The target is a DUF2383 domain-containing protein from Sporocytophaga.

Target sequence: MKNKAVNSVNALNEILSSRQEAYRKAFSLTLARPVHELMHNHFRKSLILKEELNKIQGSTNIEDRFEISFSKNIWSDLGSAIENGGINKEQTVFDAFVQAEEGTIEDIAEIIENSPDADENSKAVLLRIKKEVSDDLKEIKSLWISE

Starting nanobody, numbered sequentially along the chain: QVQLQESGGGLVQAGGSLRLSCAASGSISSIFISGWYRQAPGKEREFVAGISLGVNANYADSVKGRFTISRDNAKNTVYLQMNSLKPEDTAVYYCAVQTRYGGRSRKLLEEQVSYWGQGTQVTVSS

Computed backbone of the complex, before any changes:
Amino acid sequence: MKNKAVNSVNALNEILSSRQEAYRKAFSLTLARPVHELMHNHFRKSLILKEELNKIQGSTNIEDRFEISFSKNIWSDLGSAIENGGINKEQTVFDAFVQAEEGTIEDIAEIIENSPDADENSKAVLLRIKKEVSDDLKEIKSLWISE
Amino acid sequence: QVQLQESGGGLVQAGGSLRLSCAASGSISSIFISGWYRQAPGKEREFVAGISLGVNANYADSVKGRFTISRDNAKNTVYLQMNSLKPEDTAVYYCAVQTRYGGRSRKLLEEQVSYWGQGTQVTVSS
Repeated sequence: MKNKAVNSVNALNEILSSRQEAYRKAFSLTLARPVHELMHNHFRKSLILKEELNKIQGSTNIEDRFEISFSKNIWSDLGSAIENGGINKEQTVFDAFVQAEEGTIEDIAEIIENSPDADENSKAVLLRIKKEVSDDLKEIKSLWISE
Repeated sequence: QVQLQESGGGLVQAGGSLRLSCAASGSISSIFISGWYRQAPGKEREFVAGISLGVNANYADSVKGRFTISRDNAKNTVYLQMNSLKPEDTAVYYCAVQTRYGGRSRKLLEEQVSYWGQGTQVTVSS
């Protein structure tokens, strides 16, 4: 019995699902229009990234002997905190989403680093997803820093 | 830049209850993990309870079922409800917060604590 063995593609799919849900829950927040639009865009991006990830679901094994649960859990906690009214100020929203995105990027990097034998197509998809999440993070920071 | 103010400590008989509070103020952009450590005389400081974003709580085994951590996110205040207190719970209780997830963990890790409170004494008499 392998209690901590998880398929890394499934783990990333769960991370992206939790990310998607956290952004969806943020729709209920009273935020400035550009921030609200950003939340909608990143929600939709999560769907696109899951579709890209599905292209490698059955491909050459991304070897998986470790558990990647950190950012899934952070996204889930963030979504719950938004639902419960615990995160509602724009400053706090930005910082929380920034740290969750940073965690997502780190988890993707960990998957890539721990899968040296993954085929080149799978590596390319993972790198593209990481790039897209990194761009989303830059967008959050740019909107924040433009003050 | 974050200031932490504990309150609610004191003297209580075994079997009694106390509620500790820790109010955070100052330049608070985010406090991702809040919690409590305690230190008895002559012992090392030990983890008591932590809560991530006010929604995910975890506890030291020695206090599970007796202590409850919660957070009022609107007030940036974390609470520790301590029930069924025992003499071995006697210690200085320190509020601790992390403003970043460190070590890829949502648990309150001593080496990742960003700010510490000054401590509040809890004394449980027989």

All structures and binding outcomes described here were computed, and none was measured.

## Step 1: F32G

F32, in the binder's CDR1, lay against target D95, A96 and Q99. With glycine in its place, the design ranked lower and was dropped. G32 made no lasting contact, the pose shifted, and binder S30 lost its hold on target D95. The ring probably helped seat CDR1.

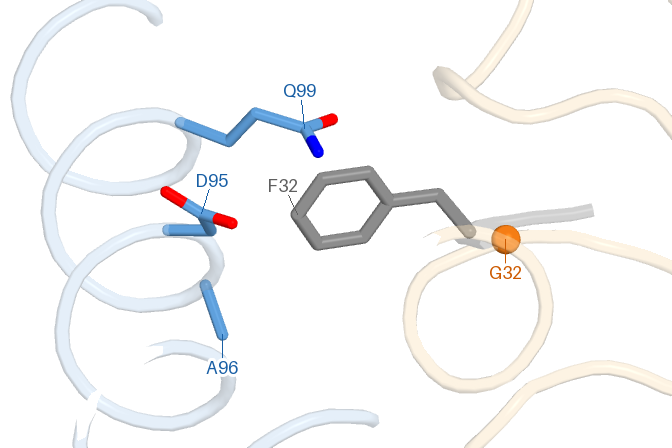
F32G beside target D95, A96 and Q99, with the old side chain gray, the new residue orange and the target blue. Here and below, any dashes link polar atoms that lie close in one sampled model; the text goes by what most predictions agree on, which may be fewer bonds.

## Step 2: S30D, L53I, S105P

Binder S30 hydrogen-bonded to target D95, L53 in CDR2 rested on target D77 and L78, and S105 in CDR3 grazed target F70. Predicted affinity rose, and this triple mutant became the parent sequence.

D30 hydrogen-bonded to target T92, despite the like charge of target D95 nearby. I53 sat against target A81 and G86, while P105 had no steady partner. Binder V55 lost its contacts, but N56, Y101 and the G54 backbone gained hydrogen bonds to target D77. That network may explain the gain, though no single mutation could be credited.

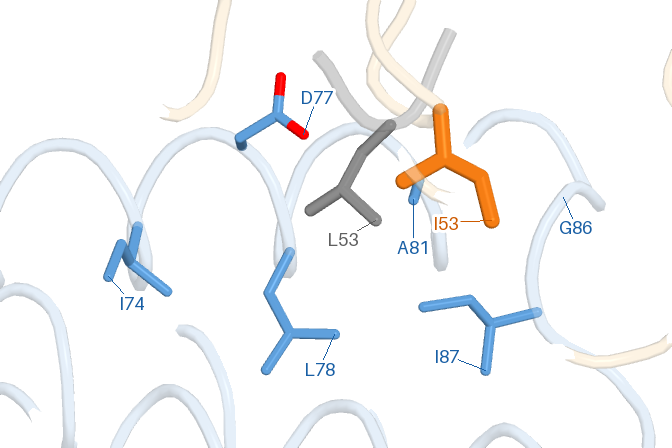
L53I among target D77, L78, A81 and G86.

## Step 3: F32G, G102I, G103V

Binder F32 had contacted the target helix around A96, while G102 and G103 only brushed target F70. The variant ranked far lower, and no reliable complex was predicted. Removing the ring had already hurt on its own, and branched side chains may also have strained CDR3.

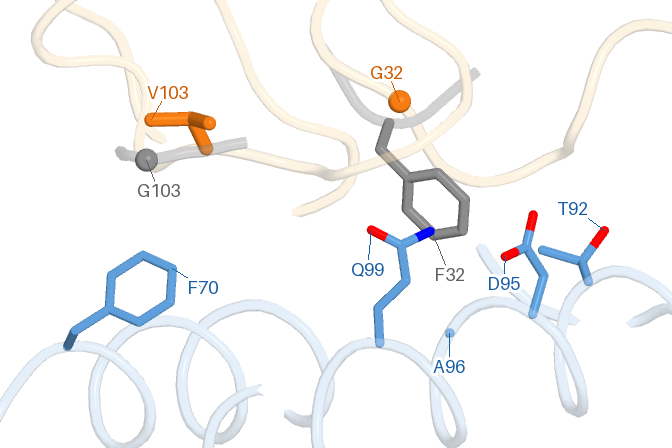
G103V and F32G overlaid on the parent's pose, near target F70, D95, A96 and Q99.

## Step 4: D30S, I53L, R104G

Binder D30 bonded to target T92, I53 touched target A81 and G86, and R104 skimmed target F70. The modelled interaction became much weaker, with no convincing binding mode. Undoing two mutations from step 2 may have been responsible, but their effect could not be separated from that of R104G.

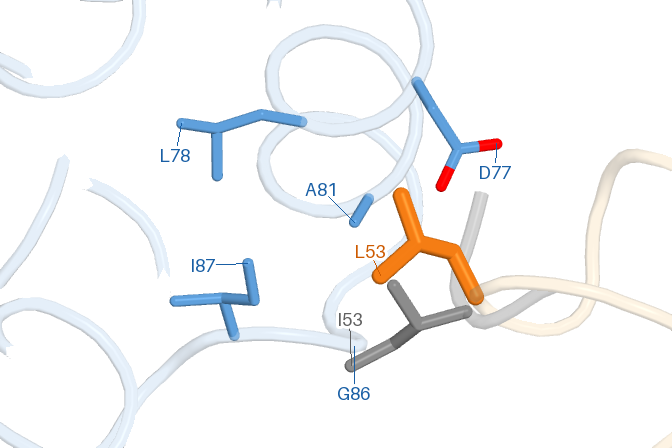
I53L placed on the parent's pose, beside target A81, G86 and I87.

## Step 5: S29N

S29 in CDR1 made only glancing contact with target K89, Q91 and T92. Asparagine here lowered predicted affinity. N29 still grazed target K89 and T92, and binder Y101 stopped packing against target Q99. These small changes did not clearly explain the loss.

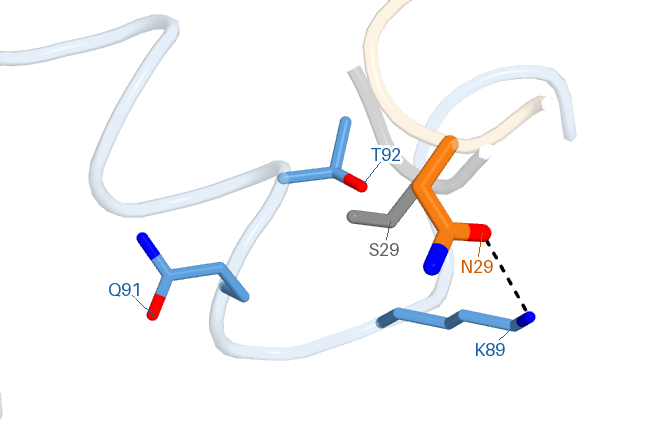
S29N near target K89, Q91 and T92.

## Step 6: S52P, R104K

Binder S52 hydrogen-bonded to target D77, whereas R104 scarcely reached target F70. Together the mutations ranked far below the parent sequence, leaving the binder's placement uncertain. Proline has no hydroxyl and restricts the backbone, so it plausibly disrupted CDR2, although the lysine may have contributed.

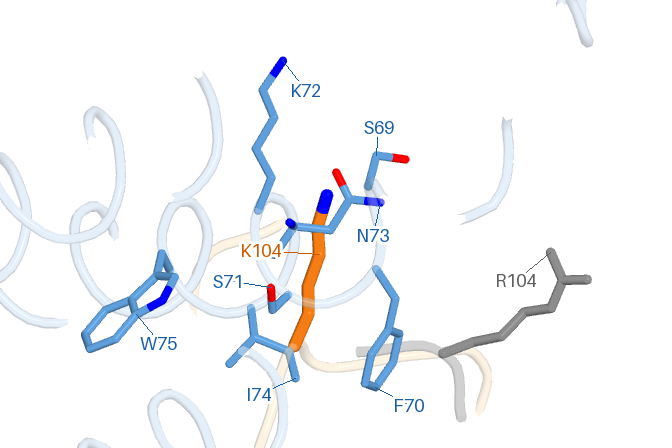
R104K overlaid on the parent's pose, along target S69 to W75.

## Step 7: G54P, R106M

The backbone of binder G54 bonded to target D77, and R106 lightly touched target N73. Predicted affinity fell sharply, and no dependable pose emerged. Proline lacks the backbone NH that a carboxylate can accept a bond from, a likely cause, though the arginine's charge was removed too.

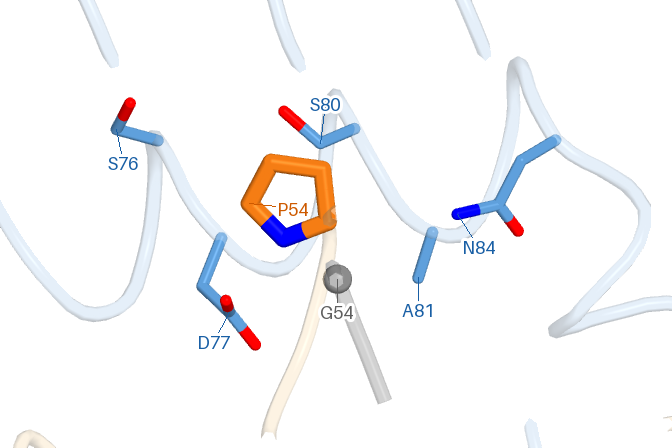
G54P placed on the parent's pose, near target S76, D77 and S80.

## Step 8: R100L

R100 in CDR3 lay along target Q99 and formed a salt bridge with target E102. This single mutation made the modelled interaction far weaker, and the binder could not be placed with confidence. Leucine, shorter and nonpolar, was presumably a poor match for this polar, acidic patch.

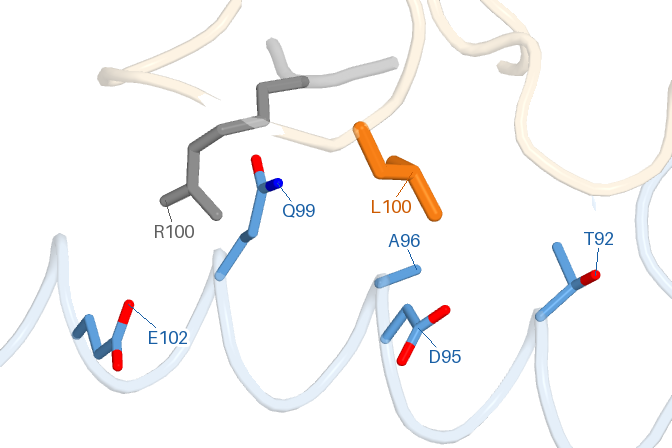
R100L with target D95, Q99 and E102.

## Step 9: S52K, R100N, Y101S

Binder S52 bonded to target D77, and R100 paired with target E102. Y101 lay against target I74 and hydrogen-bonded to target D77 and, through its own backbone, Q99. The design ranked far lower and had no trustworthy pose. Replacing three polar anchors at once probably cost too much, and the parent sequence remained that of step 2.

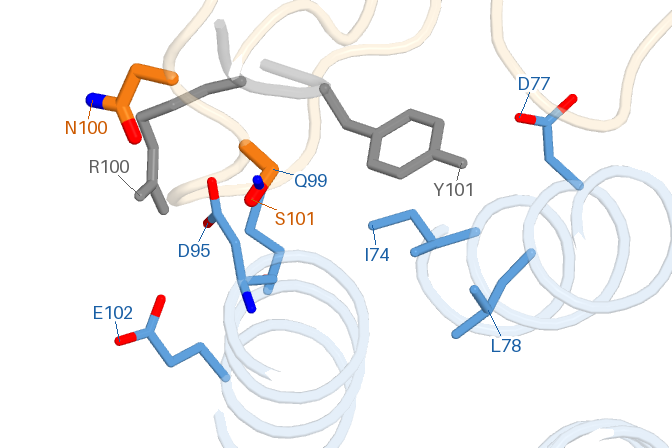
Y101S and R100N overlaid on the parent's pose, with target I74, D77, Q99 and E102.

## Step 10: S52T, K107E

Binder S52 offered its hydroxyl to target D77, while K107 had no regular contact. Predicted affinity rose, so both mutations entered the parent sequence. T52 kept the hydrogen bond and added packing against D77. E107 found no steady partner, and binder Y101 lost its packing against target Q99. Threonine's extra methyl may have improved the fit, but the charge reversal could also have mattered.

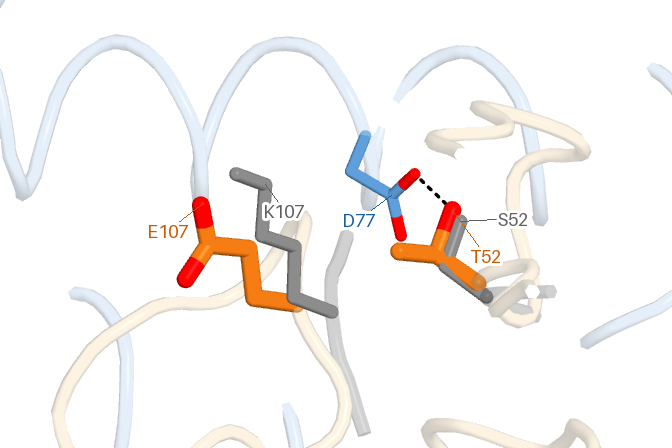
S52T and K107E, shown with target D77.

## Step 11: R100Y

Binder R100 still contacted target Q99 and E102. With tyrosine there, the modelled interaction got weaker. Y100 kept the Q99 packing but lost the salt bridge. Binder R104 gained a bridge to target E110, while I53 and P105 lost contact with target I87 and I74, respectively. Since leucine had also lost ground, positive charge at position 100 seemed valuable.

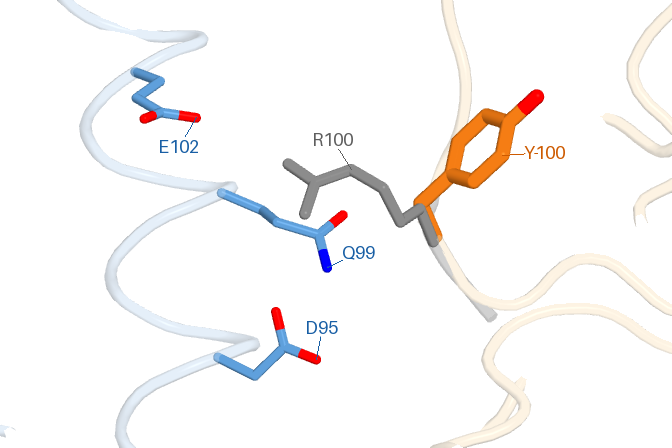
R100Y beside target D95, Q99 and E102.

## Step 12: T52F, I53L

In CDR2, T52 bonded to target D77, and I53 nestled against target A81, G86 and I87. A large fall in predicted affinity followed, with no well-defined complex. Phenylalanine removed the hydroxyl and may have crowded D77, though the leucine could equally have been responsible.

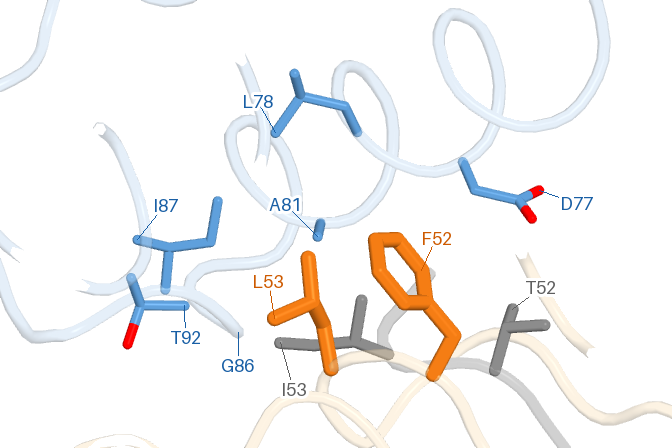
I53L and T52F near target D77, A81, G86 and I87.

## Step 13: A57T

A57 in CDR2 had no persistent contact with the target. The threonine variant ranked higher and became the parent sequence. T57 made no steady contact either, and binder I53 lost its packing against target I87, so the contacts did not explain the gain.

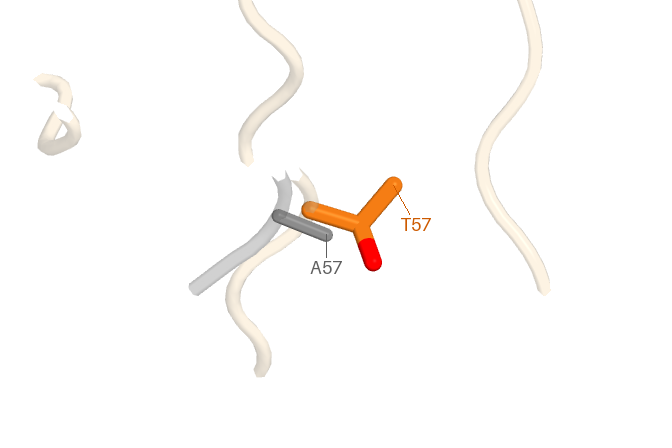
A57T, with no target residue close enough to draw.

## Step 14: T52N, I53L, P105A

Binder T52 engaged target D77, I53 met target A81 and G86, and P105 by now rested on target F70, N73 and I74. The modelled interaction weakened greatly, and no credible pose remained. Altered geometry in CDR2, a looser CDR3, or both could have been the cause.

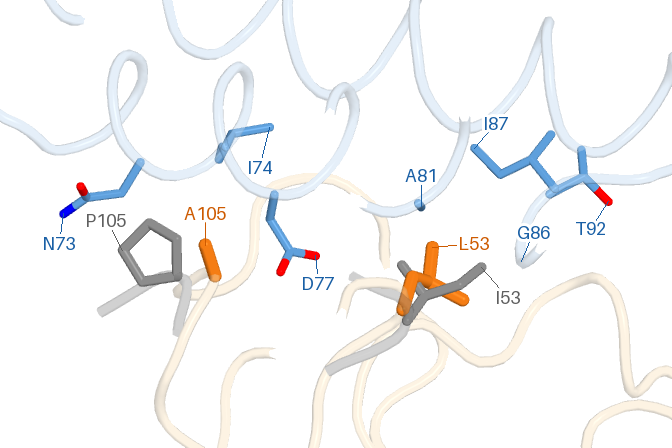
I53L and P105A placed on the parent's pose, with target N73, I74, A81 and G86.

## Step 15: I53L

Binder I53, lying against target A81 and G86, was mutated alone. The variant ranked far lower and was dropped. L53 kept both contacts and added target I87, but binder D30 lost its hydrogen bond and packing with target T92. Leucine branches farther from the backbone, and in this parent sequence that shape may have displaced neighbouring CDR1. The same mutation may therefore have contributed to the losses in steps 4, 12 and 14.

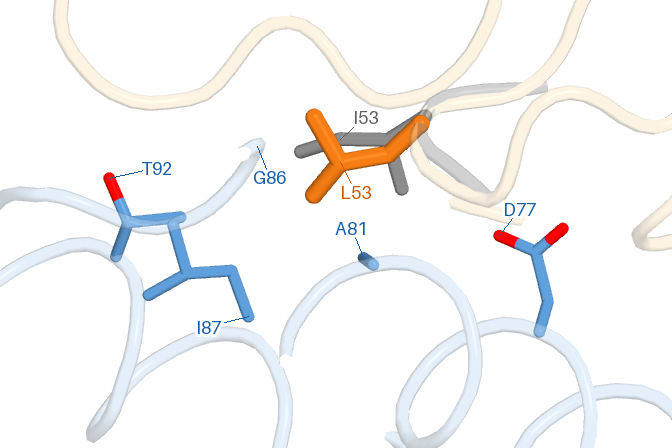
I53L beside target A81, G86, I87 and T92.

## What the predictions favor

The best design came from step 13 and carried S30D, S52T, L53I, A57T, S105P and K107E. It ranked far higher than the start, with a confidently predicted interface.

Final sequence: QVQLQESGGGLVQAGGSLRLSCAASGSISDIFISGWYRQAPGKEREFVAGITIGVNTNYADSVKGRFTISRDNAKNTVYLQMNSLKPEDTAVYYCAVQTRYGGRPRELLEEQVSYWGQGTQVTVSS

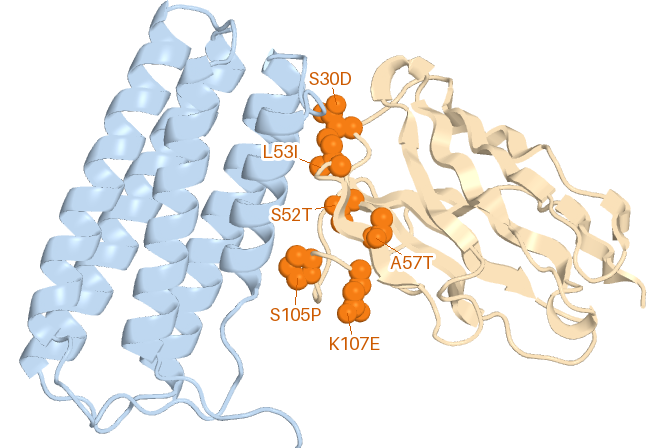
The final complex, with the target pale blue, the binder pale orange and the side chains that differ from the start as orange spheres.

The predictions favor a binder that surrounds target D77 with hydrogen-bond donors: a small hydroxyl side chain at 52, the backbone of G54, and N56 and Y101. They also favor arginine at 100 to pair with target E102. Packing comes from an aromatic ring at 32 against target D95 and A96, isoleucine at 53 against target A81 and G86, and proline at 105 against target F70, N73 and I74. In the final model, aspartate at 30 adds a salt bridge to target K89 and a hydrogen bond to target T92.

The clearest changes to avoid in the binder are glycine at 32, asparagine at 29, leucine at 53, and leucine or tyrosine at 100. Proline at 52 or 54 and bulky residues at 52 also look unfavorable, though they were tried only alongside other mutations.